User: What does the starting design look like on its target, a YybH family protein from an unclassified Thioalkalivibrio?

Target sequence: MATFPSPQSAEAAFYEAFQAGDPQGMREVWHDSDECVCIHPGGERLQGTDVILESWDDILPGMRGVVVHRTQVTAIPGDDLVLHVLRENLYVHGERRGVMLATNGYRQVGDSWRMVLHHASPDPEPAPEWPTGGMH

Starting minibinder sequence: SPDEEFQAYLASFERPEGRARLRRKVARNADRVRRFLRRQHGVDVSPGASTDELVDAALAAGRALREPVDQIQFQAFLNGLLDQ

Co-folded model of the target and the binder:
């Protein structure tokens, strides 16, 4: 069983499992608790690790080839609970095809950080991933 | 545009060969398709429904999608279903 010594390492493992379409990697990142919540874009609120991991089993096999580039990461610190708020820039065939706004929560469980919250929703007015060249 | 590409992707399943492939995917993965439609699209399809009814429900749910990220997730879901 993998150990994630920081919220950042747990988050990296989450997005690695996402991009690889890796259900086993996804299981290792999530905390085993009824407190866990996942809301996929456009989807209902899923509560409890078993339901959440079942939903990832359903979705992940097809996610191979979708690359996620994280931008504008804001960390909200805490002792044993940390939130990250960020943009997920989804690339397919080298083109940005969509942007999600995400809130991810990580709880310290023993000597490992594990995901307890993933809430993603479509960004209604996505900004360019890079500056548009400014006002000049 | 991404929307036009997604709708063309869905339309490919209206041709005989495409529909046959989607029907095989759905038949082999019926519970998974029903869960996905319920959780992600609010569509309840009876376990007693035929494969063709489930295929039609999935295509209708997909055609209604407008947000690019929802379309990406939906296409990924269908692509990830094994048909063999």
């Amino acid at each position: 069983m993998a150990t994630f010594p920081s919220p950042q390492s747990a988050e990296a493992a989450f997005y690695e499992a996402f991009q690889a379409g890796d259900p086993q990697g996804m299981r290792e990142v999530w905390h085993d608790s009824d407190e866990c919540v996942c809301i996929h874009p456009g989807g209902e609120r899923l509560q409890g690790t078993d339901v959440i991991l079942e939903s990832w089993d359903d979705i992940l096999p097809g996610m191979r080839g979708v690359v996620v580039h994280r931008t504008q990461v804001t960390a909200i610190p805490g002792d044993d609970l940390v939130l990250h708020v960020l943009r997920e820039n989804l690339y397919v065939h080298g083109e940005r095809r969509g942007v999600m706004l995400a809130t991810n929560g990580y709880r310290q469980v023993g000597d490992s950080w594990r995901m307890v919250l993933h809430h993603a929703s479509p960004d209604p007015e996505p900004a360019p991933e890079w500056p548009t060249g400014g006002m000049h | 545009s991404p929307d036009e590409e997604f709708q063309a992707y869905l339309a490919s399943f209206e041709r005989p060969e495409g529909r046959a492939r989607l029907r095989r995917k759905v038949a082999r993965n019926a519970d998974r398709v029903r869960r996905f439609l319920r959780r992600q699209h609010g569509v309840d399809v009876s376990p007693g429904a035929s494969t063709d009814e489930l295929v039609d429900a999935a295509l209708a749910a997909g055609r209604a999608l407008r947000e690019p990220v929802d379309q990406i997730q939906f296409q990924a879901f269908l692509n990830g279903l094994l048909d063999q």

Reply: All structures and binding effects here are computed predictions, with nothing measured. The binder makes contact mainly through two helices. On helix 2, Arg32, Arg35 and Arg39 form salt bridges with an acidic patch made of the target's Glu54 and Asp58. On helix 4, Val69, Ile72 and Ala76 rest on a largely nonpolar surface that includes the target's Met63, Leu90 and Met100. Near the binder's N-terminus, Pro2 and Glu5 meet the target's Arg97.

User: What happens on mutating the binder's glutamate 5 to tyrosine?

Reply: The candidate is predicted to bind far worse. Glu5 in helix 1 pairs with the target's Arg97, and with tyrosine there the binder has no reliable placement. Losing the charge pair may be responsible, though the new contacts cannot be judged.

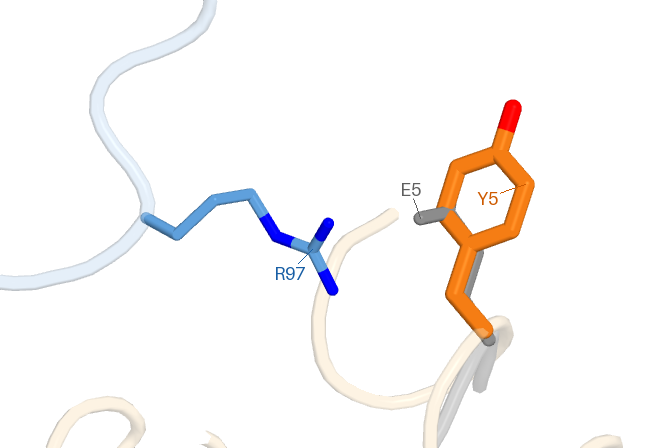
Glutamate 5 to tyrosine beside the target's Arg97, with the old side chain gray, the new one orange and target residues blue. Dashes in these pictures mark polar contacts in a single prediction; only those that persist from model to model count as bonds in the text.

User: And arginine 32 to tryptophan?

Reply: Computed binding drops sharply. Tryptophan still touches and hydrogen-bonds to the target's Asp58, but cannot form arginine's salt bridge. The binder's Phe36 and Phe77 also lose their packing on the target. Both charge and fit probably suffer, and the starting design remains the working design.

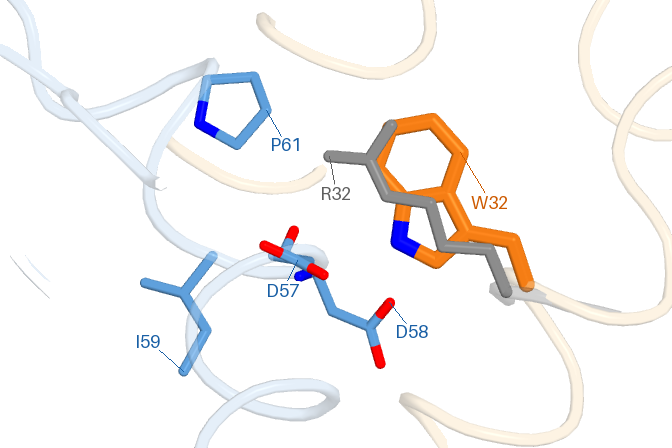
Arginine 32 to tryptophan, with the target's Asp57, Asp58, Ile59 and Pro61.

User: What about aspartate 70 to leucine?

Reply: This candidate is predicted to bind better and becomes the working design. Asp70 in helix 4 only grazes the target's Pro41, Gly42 and Pro122, whereas leucine settles against both prolines. Their nonpolar rings likely suit a hydrocarbon side chain better than a charge that prefers water.

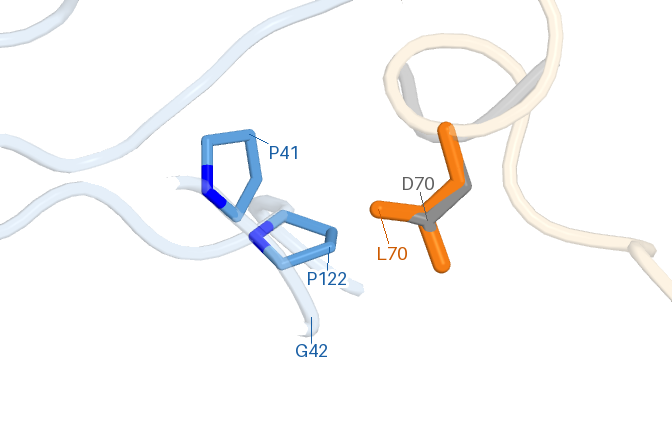
Aspartate 70 to leucine, with the target's Pro41, Gly42 and Pro122.

User: Does arginine 23 to alanine matter?

Reply: Predicted binding is about the same, so Arg23 stays. Neither side chain at this helix 2 position keeps in contact with the target.

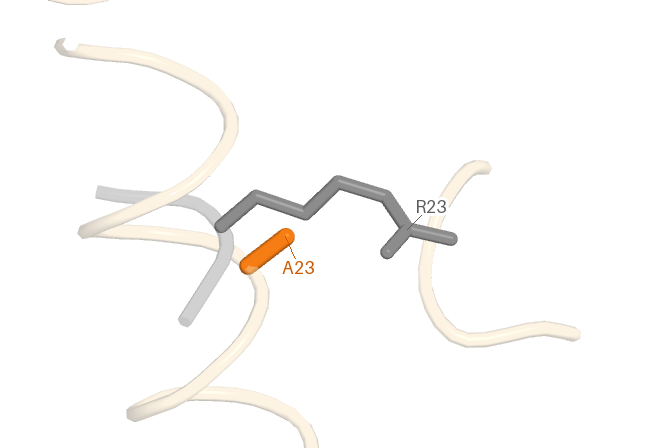
Arginine 23 to alanine, with no target residue near enough to draw.

User: How about arginine 28 to glutamate?

Reply: Computed binding holds level, and the mutation is not kept. Neither residue has a lasting target contact, which may explain why reversing the charge is tolerated. Elsewhere, the binder's Gln73 gains a hydrogen bond to the backbone of the target's Pro41, while Phe36 leaves the target's Ile59.

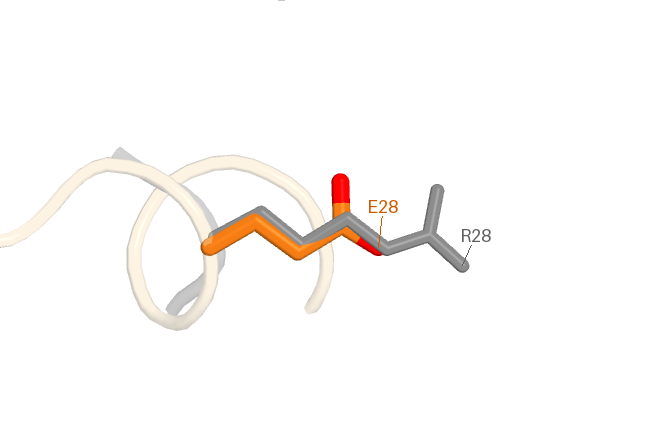
Arginine 28 to glutamate, with no target residue within drawing range.

User: And arginine 39 to glutamate?

Reply: The candidate is predicted to bind much worse and is dropped. Both residues pack on the target's Glu44 and Leu46 and share a backbone hydrogen bond with Glu44. But arginine's salt bridge to the target's Glu54 disappears, and the new negative charge lies near Glu44 and Asp58. Attraction has probably turned into repulsion.

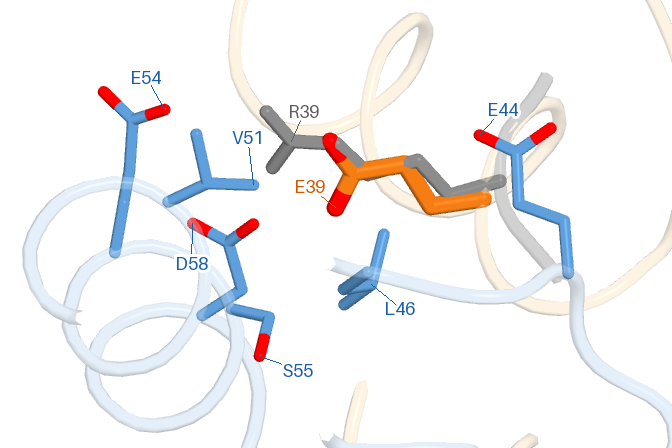
Arginine 39 to glutamate, with target residues including Glu44, Leu46, Glu54 and Asp58.

User: What does glutamine 7 to phenylalanine do?

Reply: It leaves computed binding essentially unchanged, so Gln7 stays. The ring finds no steady partner on the target from this helix 1 position, and neither does glutamine.

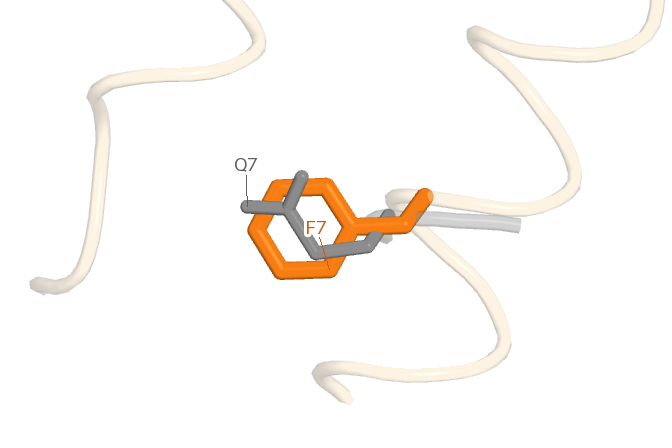
Glutamine 7 to phenylalanine, with no target residue close by to show.

User: What about arginine 35 to asparagine?

Reply: Computed binding goes down, and Arg35 is retained. Arginine bridges to the target's Glu54 and Asp58, while the shorter, neutral asparagine holds neither. The binder's Arg32 also loses its packing and backbone hydrogen bond at Asp58, and Phe36 comes off Ile59. A looser helix 2 seems to outweigh a new contact between the binder's Ile72 and the target's Met63.

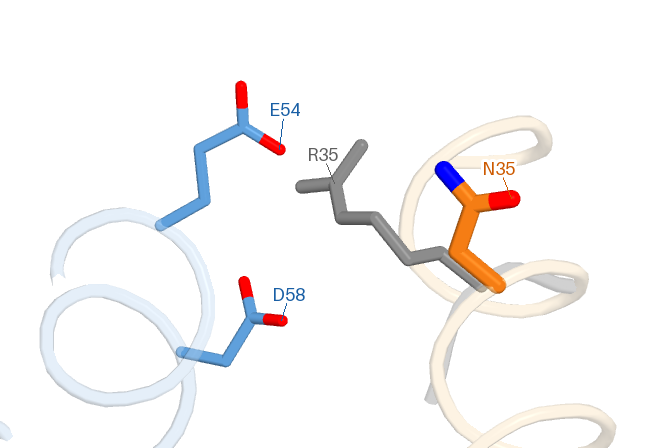
Arginine 35 to asparagine, with the target's Glu54 and Asp58.

User: How does proline 68 to tyrosine fare?

Reply: It is predicted to bind worse and is set aside. Pro68 in helix 4 just brushes the target's Arg97 and Gly98. Tyrosine packs against Val92 and Arg97, but the binder shifts. Although some helix 2 contacts form, its Glu5 loses the salt bridge to Arg97 and its Arg32 loses contacts with Asp58. Making room for the ring may cost more than it returns.

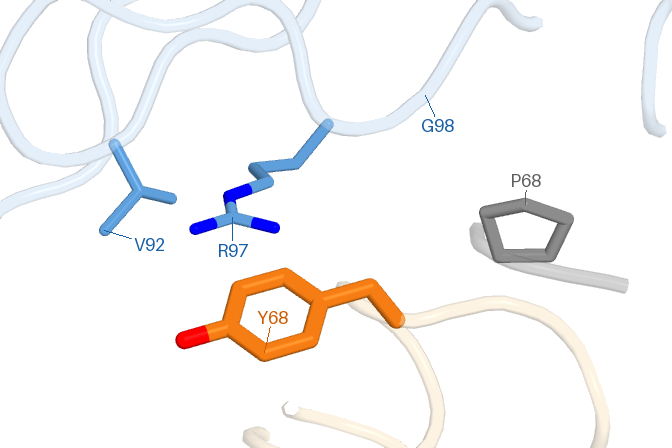
Proline 68 to tyrosine, with the target's Val92, Arg97 and Gly98.

User: And glutamine 73 to tyrosine?

Reply: Computed binding goes up, and Tyr73 joins Leu70 in the working design. Gln73 in helix 4 packs only on the target's Ile59. Tyrosine also reaches Phe18, His40, Pro41, Met63 and Met100, suggesting that its ring fills a mostly hydrophobic pocket. The binder's Ile72 gains contact with Met63 too. In exchange, its Phe36 leaves Ile59, and its Arg35 loses both the packing on Glu54 and the bridge to Asp58.

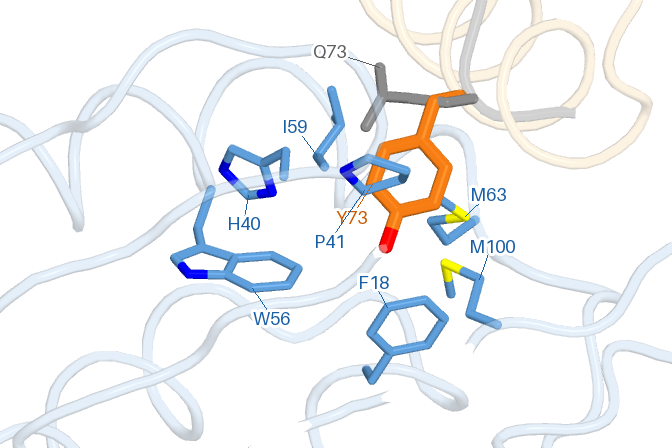
Glutamine 73 to tyrosine, with target residues including Phe18, His40, Pro41, Ile59, Met63 and Met100.

User: What follows from alanine 76 to proline?

Reply: This candidate is predicted to bind far worse, so Ala76 stays. Alanine lies against the target's Ile59, Gly62 and Met63, and proline loses Ile59. The binder's Val69 and Ile72 also give up some packing, although helix 2 gains contacts. Proline cannot donate a backbone hydrogen bond, so it probably distorts helix 4.

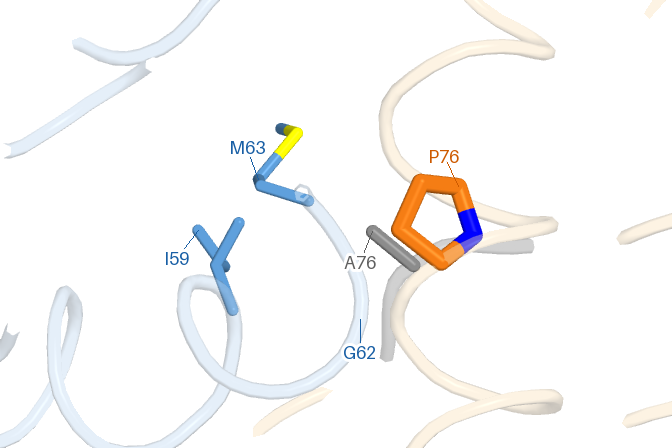
Alanine 76 to proline, with the target's Ile59, Gly62 and Met63.

User: What about proline 68 to glycine?

Reply: Predicted binding hardly moves, and proline is kept. Glycine, like proline, only skims the target's Arg97, and some added helix 2 contacts bring no clear benefit. Taken with the tyrosine candidate, this suggests the position tolerates trimming better than added bulk.

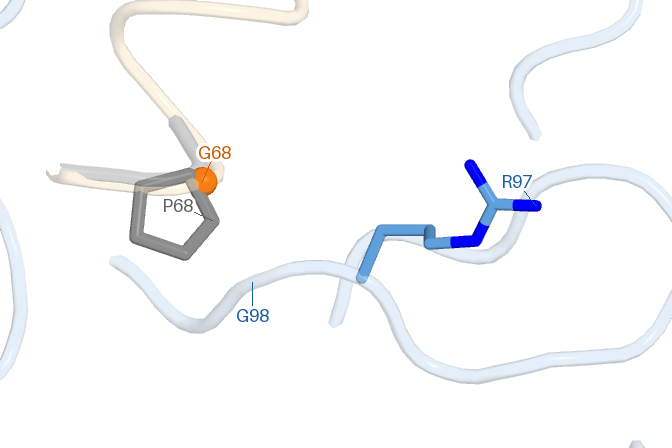
Proline 68 to glycine, with the target's Arg97 and Gly98.

User: And arginine 38 to lysine?

Reply: Computed binding stays about level, so Arg38 remains. In the working design it forms a salt bridge from helix 2 to the target's Glu44. Lysine keeps the positive charge but scarcely reaches Glu44, so that particular bridge appears dispensable.

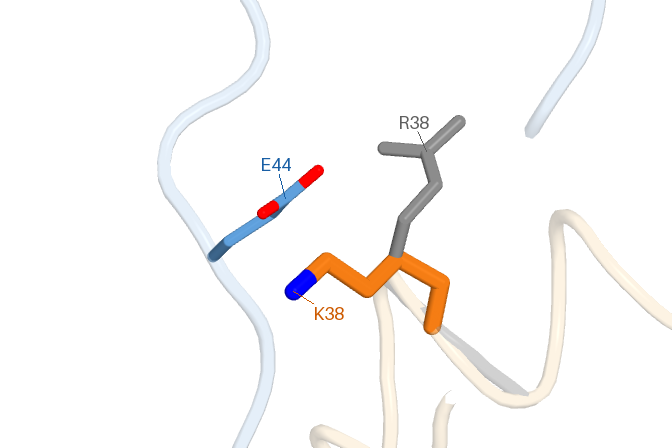
Arginine 38 to lysine, with the target's Glu44.

User: What does arginine 35 to asparagine do with Tyr73 in place?

Reply: Now predicted binding is roughly unchanged, and the mutation is not adopted. Asparagine again has no stable contact, and the binder's Arg32 again loses packing on the target's Asp58. Here, though, Arg35 bridges only to Glu54, so there is probably less to lose. A mutation's effect can depend on the rest of the design.

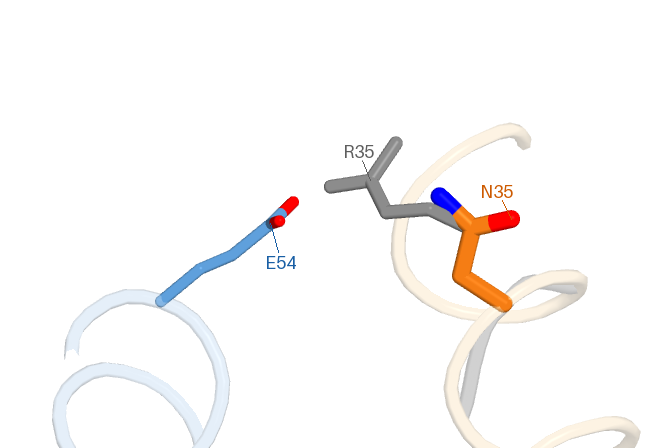
Arginine 35 to asparagine, with the target's Glu54.

User: How about asparagine 79 to aspartate?

Reply: There is no clear change in computed binding, and Asn79 stays. Both residues sit at the fringe of the interface, barely meeting the target's Gly62, so the added charge has no evident partner.

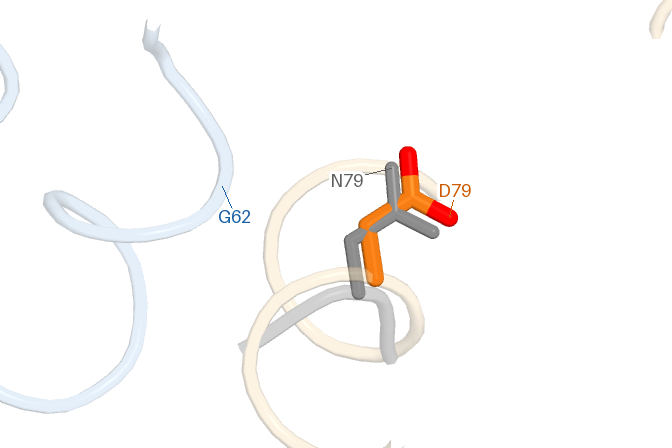
Asparagine 79 to aspartate, with the target's Gly62.

User: And alanine 76 to glutamine?

Reply: The candidate is predicted to bind about as well, and alanine is retained. Glutamine gives up the target's Ile59, keeps Met63, reaches Val66 and hydrogen-bonds to the backbone of Gly62. Gains and losses elsewhere appear to balance. Since a larger residue fits, proline's problem more likely concerns the backbone than size.

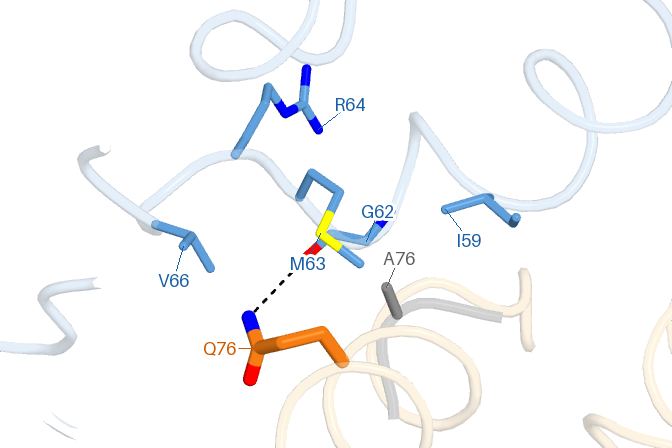
Alanine 76 to glutamine, with target residues including Ile59, Gly62, Met63 and Val66.

User: What about arginine 35 to alanine?

Reply: Computed binding is much the same, and Arg35 stays. Alanine removes the salt bridge to the target's Glu54 and adds no contact. As with asparagine, that bridge seems to matter little once Tyr73 is present.

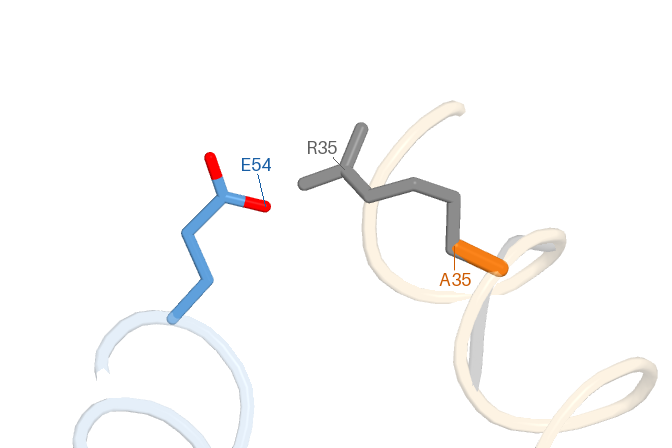
Arginine 35 to alanine, with the target's Glu54.

User: And glutamate 67 to leucine?

Reply: Predicted binding is about even, so this mutation is not carried forward. Either residue packs on the target's Pro122 from the loop before helix 4, suggesting that the contact does not depend on charge.

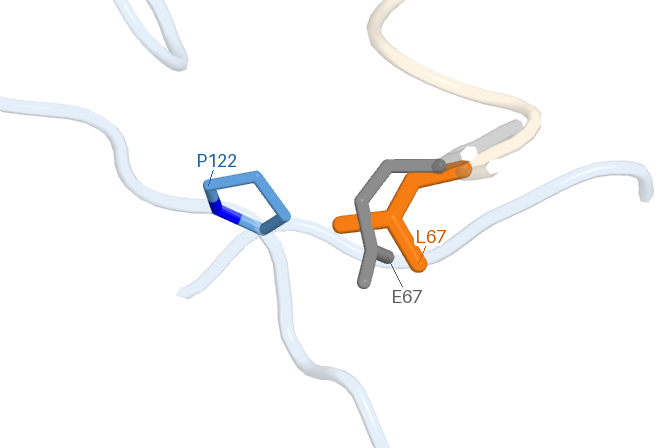
Glutamate 67 to leucine, with the target's Pro122.

User: Which design is best overall?

Reply: It is the one combining aspartate 70 to leucine with glutamine 73 to tyrosine. It is predicted to bind far better than the starting design, and its interface is modelled with confidence.

Final sequence: SPDEEFQAYLASFERPEGRARLRRKVARNADRVRRFLRRQHGVDVSPGASTDELVDAALAAGRALREPVLQIYFQAFLNGLLDQ

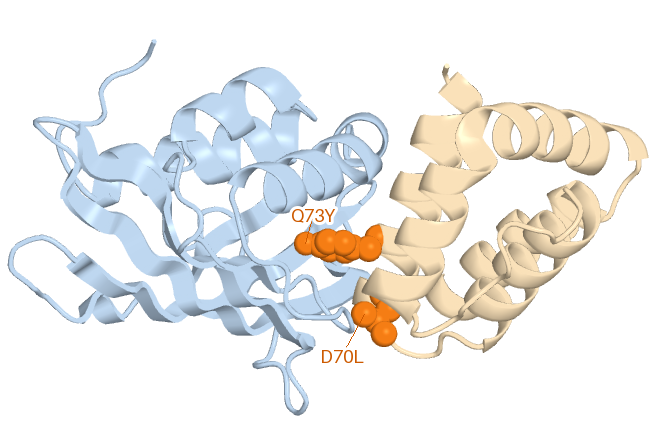
The whole final complex, with the target pale blue, the binder pale orange and the side chains that differ from the start as orange spheres.

User: What does this target want from a binder?

Reply: The predictions favor a nonpolar face on helix 4. That means leucine at 70 against the target's Pro41, and tyrosine at 73 in the pocket lined by Phe18, Ile59, Met63 and Met100. The binder's Val69 and Ile72 extend this face, though neither is varied here, and position 76 accepts alanine or glutamine.

They also favor complementary charges around it: the binder's Arg32 at the target's Asp58, Arg39 at Glu54, and Glu5 at Arg97. In the Tyr73 design, positions 35 and 38 are more forgiving, and mutations away from the interface change little.

The changes they disfavor are a negative charge at 39, aromatic rings in place of the charges at 5 and 32, a bulky ring at 68, and proline within helix 4 at 76.